# Substitutions in a nanobody directed at phosphoribosyl-AMP cyclohydrolase

The target was phosphoribosyl-AMP cyclohydrolase: MVELNFEKSVDGLLPAVVQDYVSGEVLMLAYINKLSWEKTLETGQAHYWSRSRNSLWLKGESSGNVQVIHDILVDCDSDTVVFKVDQIGDAACHTGHRSCFFRRVHQGELVVEGKPLFDPAQVYGSK

The starting binder was a nanobody, numbered sequentially along its chain: QVQLQESGGGLVQPGGSLRLSCAASGTTLSRGGAGWYRQAPGKERELVASILGSGGTNYAESVEGRFTISRDNVKNTLYLQMNSLKPEDTAMYYCRDAYSNSWGQGTQVTVSS

A model of the two together, with the target as the first chain:
Amino acid sequence: MVELNFEKSVDGLLPAVVQDYVSGEVLMLAYINKLSWEKTLETGQAHYWSRSRNSLWLKGESSGNVQVIHDILVDCDSDTVVFKVDQIGDAACHTGHRSCFFRRVHQGELVVEGKPLFDPAQVYGSK
Amino acid sequence: QVQLQESGGGLVQPGGSLRLSCAASGTTLSRGGAGWYRQAPGKERELVASILGSGGTNYAESVEGRFTISRDNVKNTLYLQMNSLKPEDTAMYYCRDAYSNSWGQGTQVTVSS
């Protein structure tokens, strides 16, 4: 089993960059600890550690919209990983966007780029 | 409907070899990866080996260097070549598809003198 350098982090957490395995689109960034890392390797489904809940997090557990691991890359220091995933259910972000990185920095403002997979205004009313 | 059918188990002497096969239908083993798991009597099911859609492999420390996982994407079939078998390798061996989260029925491997 590949081991990561969790001891380099004060809280035992390392970043995981999550990419769509076909397009290469960066979908989200989350954190893993040794337990979530081992669960990801064991199951082939992405598991993260939630600092706010202090608990293991299987992405999409209740909805069934898990992130199925296609490939894993590890950086030169073994302290950052890339999960190349098939994002079941299409949207990685609760806003309905496929990616959590849907806002662009432009002229001192955040500009929404692209459209969500469902129209939040139709679901929740006008802006 | 997803079906995973294991074969190739049996009785073998210590130091012997077996090759397990898992034929899949209703799913594509290369999409999300696949793996072999085992469960000995009175123990929890444990990962033996896995192979990602990209072809990257992962092995339990107890079998590394002795077992080799492989996948034939044309036949949609997962294999486990087990060499230098030991009595502690005795277990029911299961195939799993990570994409569908489906399990086979298992094939028994028994290593005894």
């Amino acid at each position: 089993m590949v081991e990561l350098n969790f001891e380099k982090s004060v809280d035992g957490l390392l970043p995981a960059v999550v990419q769509d395995y076909v397009s290469g689109e960066v979908l989200m960034l989350a954190y893993i600890n040794k337990l979530s890392w081992e669960k990801t390797l064991e199951t082939g489904q992405a598991h993260y550690w939630s600092r706010s809940r202090n608990s293991l997090w299987l992405k999409g557990e209740s909805s069934g919209n898990v992130q199925v691991i296609h490939d894993i890359l590890v950086d030169c220091d073994s302290d950052t990983v890339v999960f190349k995933v098939d994002q079941i259910g299409d949207a990685a972000c609760h806003t309905g966007h496929r990616s959590c990185f849907f806002r662009r920095v432009h002229q001192g403002e955040l500009v929404v780029e692209g459209k969500p997979l469902f129209d939040p205004a139709q679901v929740y009313g006008s802006k | 409907q997803v079906q995973l059918q294991e074969s190739g188990g049996g009785l073998v002497q210590p130091g012997g070899s077996l090759r397990l096969s898992c034929a899949a239908s209703g799913t594509t083993l290369s999409r999300g990866g696949a793996g072999w798991y085992r469960q000995a009597p009175g123990k929890e099911r444990e990962l033996v080996a896995s192979i990602l859609g990209s072809g990257g492999t992962n092995y339990a420390e107890s079998v590394e260097g002795r077992f080799t996982i492989s996948r034939d994407n044309v036949k949609n079939t997962l294999y486990l070549q087990m060499n230098s078998l030991k009595p502690e390798d005795t277990a029911m061996y299961y195939c799993r598809d990570a994409y569908s989260n489906s399990w086979g029925q298992g094939t028994q491997v028994t290593v005894s003198s």

All structures and outcomes came from comparing computed predictions, and none was measured.

## 1. Gly32→Ala

In the model, Gly32→Ala made the binder adhere far less well to the target. Gly32, in the CDR1 loop, had only grazed target Val68 and Ile69, and the variant could not be placed reliably. Alanine adds a methyl group and restricts the backbone, so the loop may have needed glycine's small size or its flexibility.

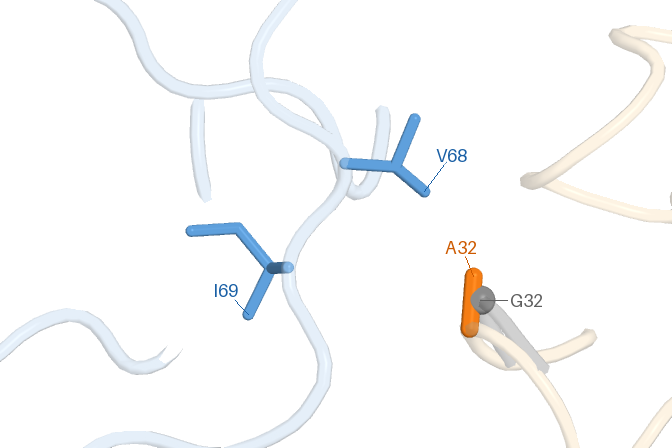
Gly32→Ala, with the old residue in gray, the new one in orange and target Val68 and Ile69 in blue. In every panel, a dashed line is a polar contact in that particular model; the discussion ignores those that don't recur across predictions.

## 2. Gly53→Asn

With Gly53→Asn, predicted binding suffered severely. Gly53, in CDR2, had formed a backbone-to-backbone hydrogen bond with target His70, whereas the variant had no dependable binding mode. Such a bond needs no side chain, but adding one may have crowded the two chains or reshaped the loop.

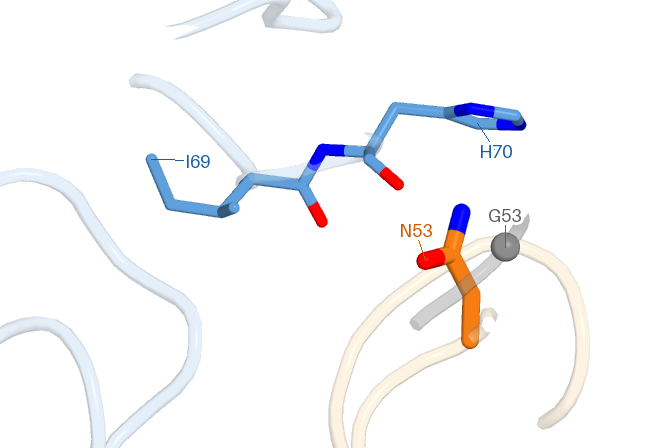
Gly53→Asn beside target Ile69 and His70.

## 3. Leu52→Ile

The computed binding outlook for Leu52→Ile was strongly negative. Leu52 of CDR2 had rested against target Ile69 and Asp71, and with isoleucine the binder's position became uncertain. The two side chains have the same size, but isoleucine branches closer to the backbone, which suggests that shape mattered beyond hydrophobicity.

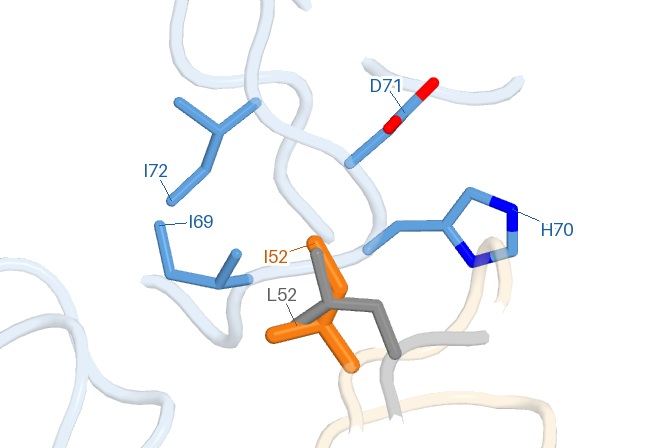
Leu52→Ile with target Ile69, His70, Asp71 and Ile72.

## 4. Arg96→Tyr

According to the prediction, the Arg96→Tyr variant bound far worse than the reference, which was still the starting design. Arg96, in CDR3, had lain against target Thr43 and hydrogen-bonded to its backbone. No convincing complex emerged with tyrosine, whose rigid ring probably could not reproduce the reach and donor geometry of arginine.

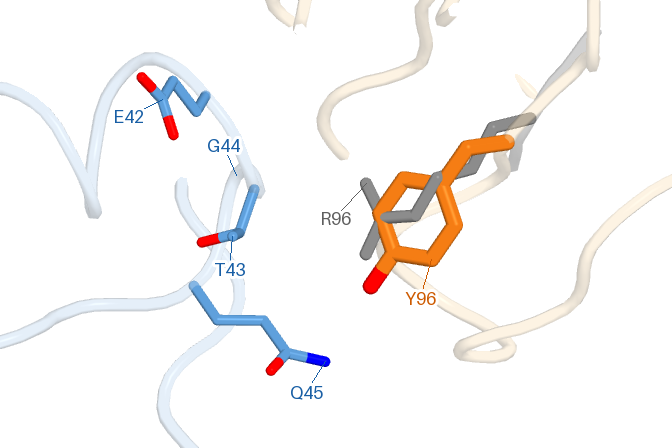
Arg96→Tyr with target Glu42, Thr43, Gly44 and Gln45.

## 5. Ser54→Asn

Once Ser54→Asn was made, the nanobody was expected to bind much more weakly. Ser54 of CDR2 had hydrogen-bonded to the backbone of target His70, and had both touched and hydrogen-bonded to target Asp71. The variant's placement was unreliable. Asparagine is also polar, but its longer side chain may not have fitted a network spaced for a hydroxyl.

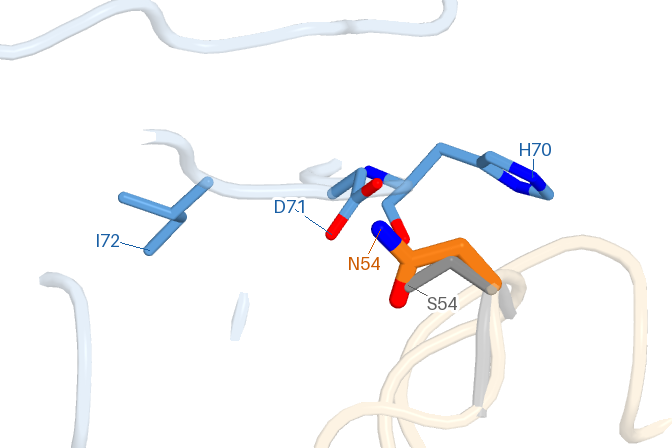
Ser54→Asn laid onto the reference pose, with target His70, Asp71 and Ile72.

## 6. Tyr99→Arg

In the model, Tyr99→Arg made the binder hold the target more firmly. Tyr99, in CDR3, had packed against target Val68 and Ile88. Arginine kept those contacts and added a salt bridge to target Asp86. Its hydrocarbon stem and charged tip apparently suited a nonpolar patch bordered by an acid. This variant became the reference.

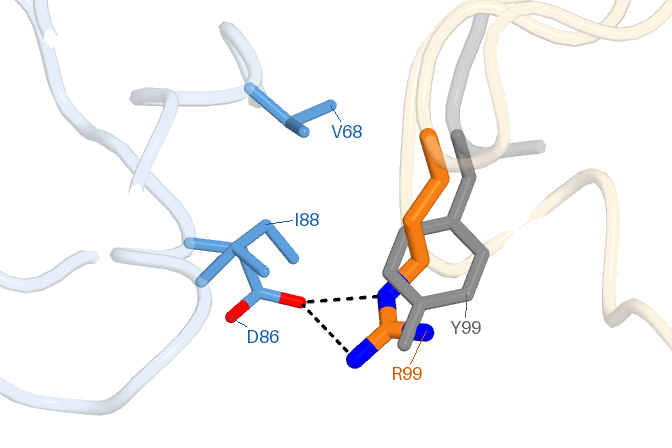
Tyr99→Arg with target Val68, Asp86 and Ile88.

## 7. Arg99→Pro

With Arg99→Pro, modelled binding fell sharply. The reference arginine had joined target Val68, Ile88 and Asp86, while the proline variant found no well-defined position. Proline lacks both the reach and the charge for those contacts, and its ring may also have distorted CDR3.

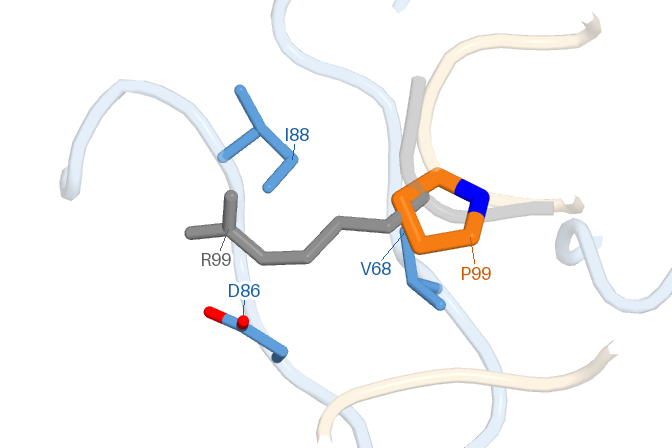
Arg99→Pro with target Val68, Asp86 and Ile88.

## 8. Ser30→Phe

For Ser30→Phe, the predicted effect on binding was heavily unfavorable. Ser30 of CDR1 had merely brushed target His70, and the variant gave no trustworthy complex. So slight a contact does not explain the loss, although a bulky ring could have altered the loop.

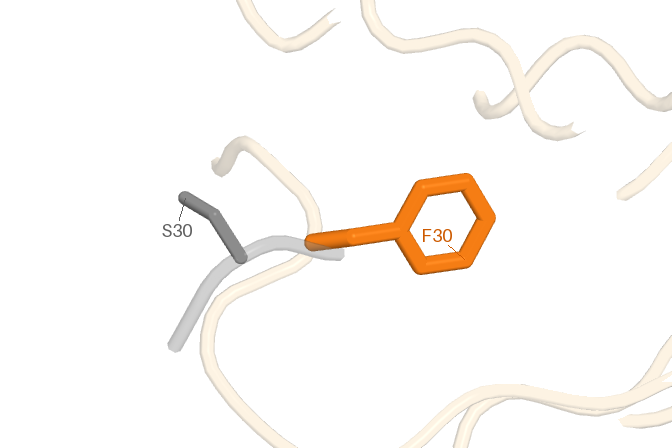
Ser30→Phe laid onto the reference pose, with no target residue close enough to be drawn.

## 9. Arg31→Pro

The Arg31→Pro variant was predicted to bind worse than the reference. In that reference, Arg31 of CDR1 had a hydrogen bond to target Tyr21 and a salt bridge to target Asp86. Proline's side chain can form neither, but the variant's orientation was unresolved, so lost contacts could not be distinguished from a change in loop shape.

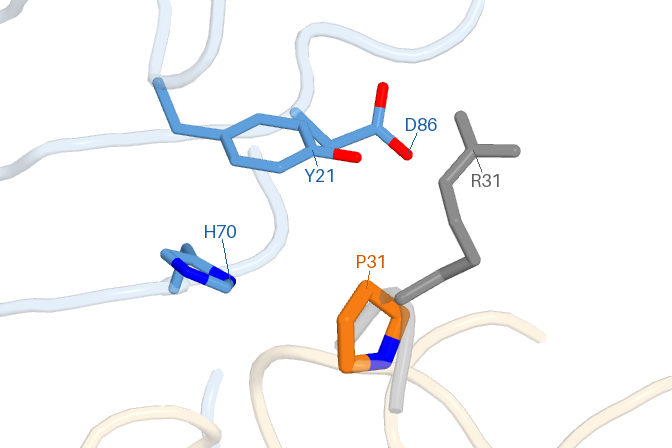
Arg31→Pro with target Tyr21, His70 and Asp86.

## 10. Gly53→Lys

When Gly53→Lys was introduced, the nanobody was expected to bind far more weakly. Glycine's backbone bond to target His70 gave way to an uncertain arrangement. Since neutral asparagine had also fared badly, bulk or backbone geometry seemed a likelier cause than charge.

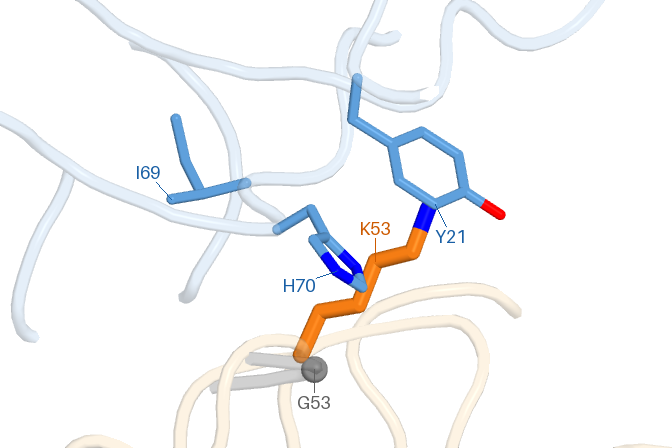
Gly53→Lys laid onto the reference pose, with target Tyr21, Ile69 and His70.

## 11. Gly53→Ala

Gly53→Ala loosened the binder's modelled hold on the target. Even a methyl group, where glycine had bonded to target His70, left the complex poorly defined. The penalty was smaller than with asparagine or lysine, consistent with a site best served by no side chain at all.

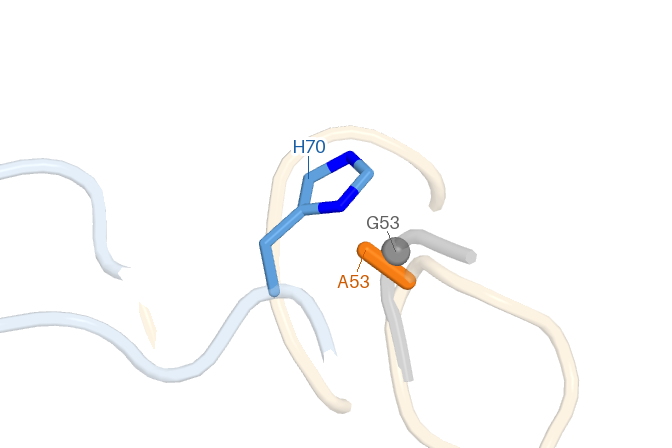
Gly53→Ala beside target His70.

## 12. Arg31→Gln

With Arg31→Gln, predicted binding suffered greatly. Arginine had engaged target Tyr21 and Asp86, and no reliable contacts could be assigned to glutamine. A neutral amide cannot form a salt bridge, but charge alone did not explain the size of the loss, because uncharged proline had cost less.

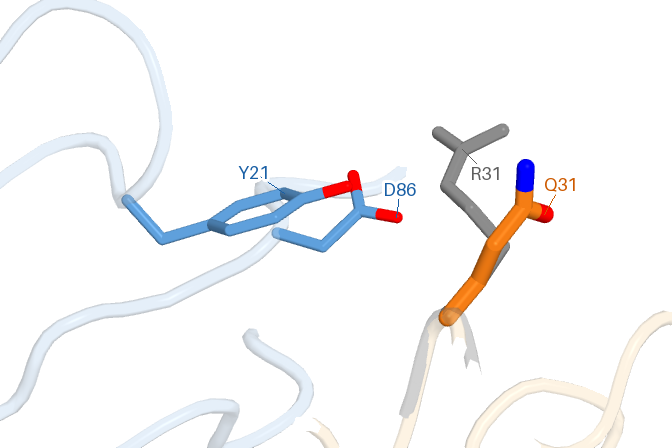
Arg31→Gln laid onto the reference pose, with target Tyr21 and Asp86.

## 13. Ala98→Gln

The computed binding outlook for Ala98→Gln was positive. Ala98, in CDR3, had touched target Gly44 and hydrogen-bonded through its own backbone to target Gln45. Glutamine preserved both contacts and also reached target Thr43, while binder Leu52 gained packing against target His70. The longer side chain probably covered surface that alanine had left open. The substitution joined Arg99 in the reference.

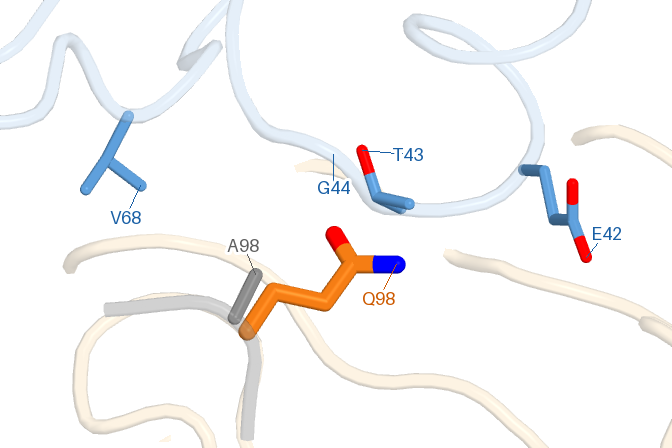
Ala98→Gln with target Glu42, Thr43, Gly44 and Val68.

## 14. Asn58→Ile

According to the prediction, the Asn58→Ile variant bound better than the reference. This CDR2 position only skimmed target Met1 and Leu41, before and after, and binder Arg31 lost a hydrogen bond from its backbone to target His70. Isoleucine may have suited its nonpolar neighbors, but the contacts did not account for the gain. Ile58 was carried forward with Gln98 and Arg99.

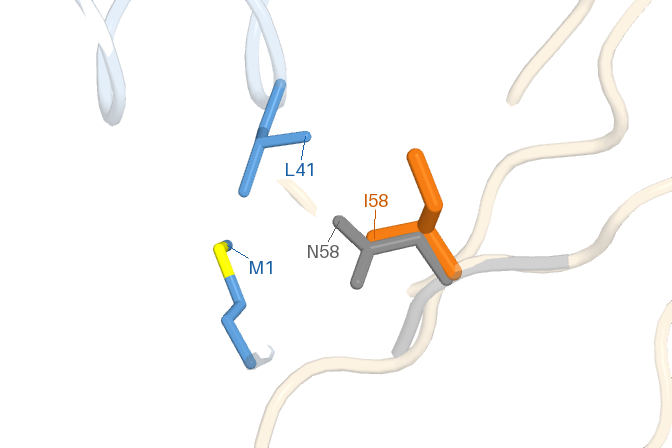
Asn58→Ile with target Met1 and Leu41.

## 15. Ser54→Leu

Once Ser54→Leu was made, much weaker binding was expected. Leucine kept the backbone-to-backbone bond with target His70 and lay against target Tyr21, His70 and Asp71, but serine's other hydrogen bonds, to the His70 backbone and Asp71, disappeared. Binder Arg31 regained its bond to target His70 and lost its salt bridge to target Asp86. Extra packing apparently could not replace the hydroxyl.

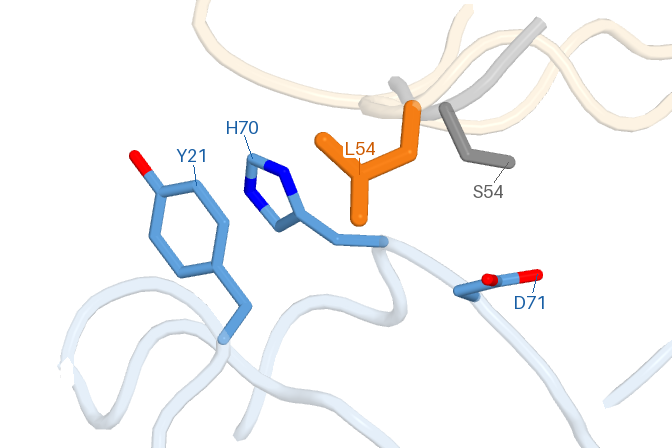
Ser54→Leu with target Tyr21, His70 and Asp71.

## 16. Arg31→Asn

In the model, Arg31→Asn left the binder's hold about the same, and the reference kept arginine. The salt bridge to target Asp86 vanished, and asparagine made no lasting target contact. The bridge thus seemed dispensable here, perhaps because binder Arg99 also paired with Asp86. The contacts did not explain why glutamine and proline had fared worse, though both were tried in an earlier reference.

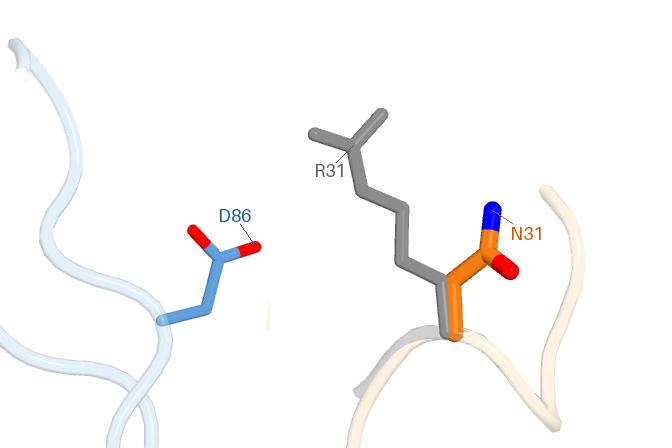
Arg31→Asn beside target Asp86.

## 17. Tyr59→Leu

With Tyr59→Leu, predicted binding was essentially unaffected. Both residues, at the end of CDR2, made only glancing contact with target Met1, suggesting that the aromatic ring contributed little to the interface. The reference retained tyrosine.

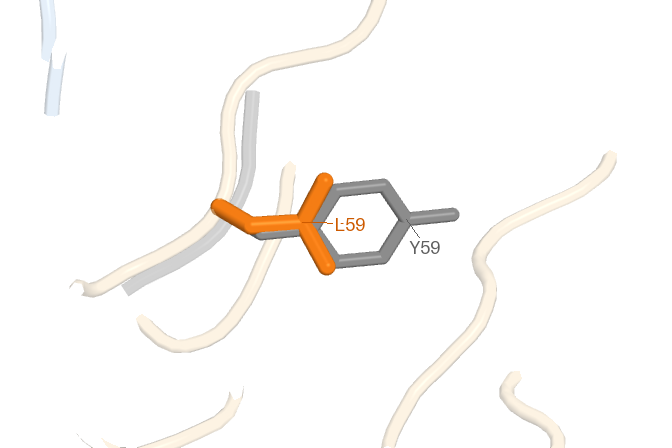
Tyr59→Leu, with no target residue close enough to be drawn.

## 18. Ser54→Val

For Ser54→Val, the computed binding outlook was strongly negative. Serine had bonded to target His70 and Asp71, whereas the valine variant could not be positioned with confidence. Valine is compact but branched and nonpolar. Together with asparagine and leucine, it pointed to a need for serine's small size and hydroxyl.

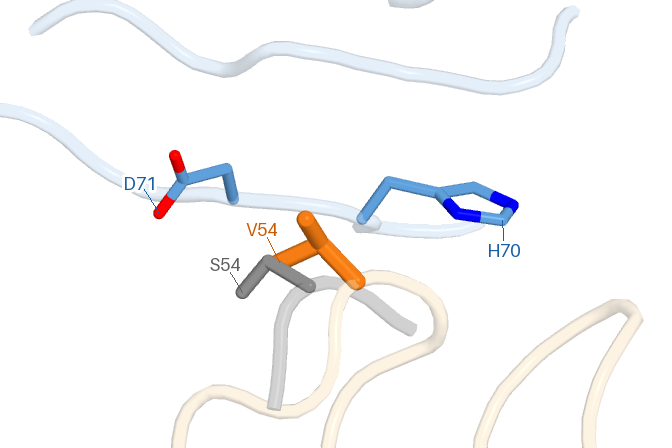
Ser54→Val with target His70 and Asp71.

## The resulting design and the target's preferences

The best design carried Asn58→Ile + Ala98→Gln + Tyr99→Arg: QVQLQESGGGLVQPGGSLRLSCAASGTTLSRGGAGWYRQAPGKERELVASILGSGGTIYAESVEGRFTISRDNVKNTLYLQMNSLKPEDTAMYYCRDQRSNSWGQGTQVTVSS

It was predicted to bind far better than the starting nanobody, although confidence in its modelled interface was moderate.

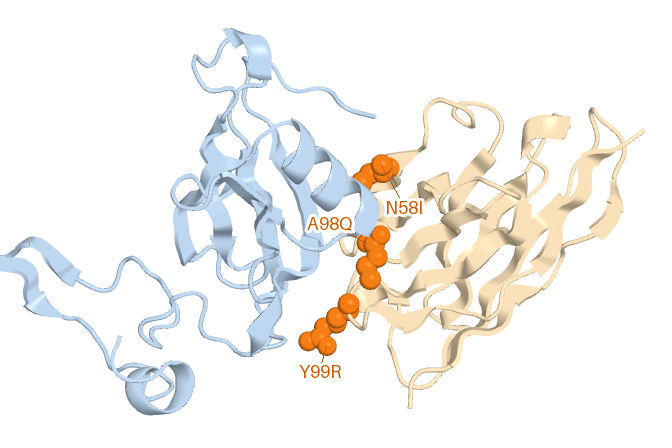
The final complex, with the target in pale blue, the binder in pale orange and the substituted side chains of Ile58, Gln98 and Arg99 as orange spheres.

The predictions favored a closely fitted CDR2 against target Ile69, His70 and Asp71, with leucine at binder position 52, glycine at 53 and serine's hydroxyl at 54. In CDR3 they favored long, polar side chains: Arg96 and Gln98 along target Thr43 to Gln45, and Arg99 across target Val68 and Ile88 with its charge at Asp86. The binder's framework residues Tyr37 and Leu47 met target Glu42 but were never varied.

At the binder's margins, isoleucine was preferred to asparagine at 58, while leucine at 59 and asparagine at 31 were tolerated. The predictions argued against side chains at 32 or 53, isoleucine at 52, larger residues at 54, aromatic rings at 30 or 96, glutamine at 31, and proline at 31 or 99.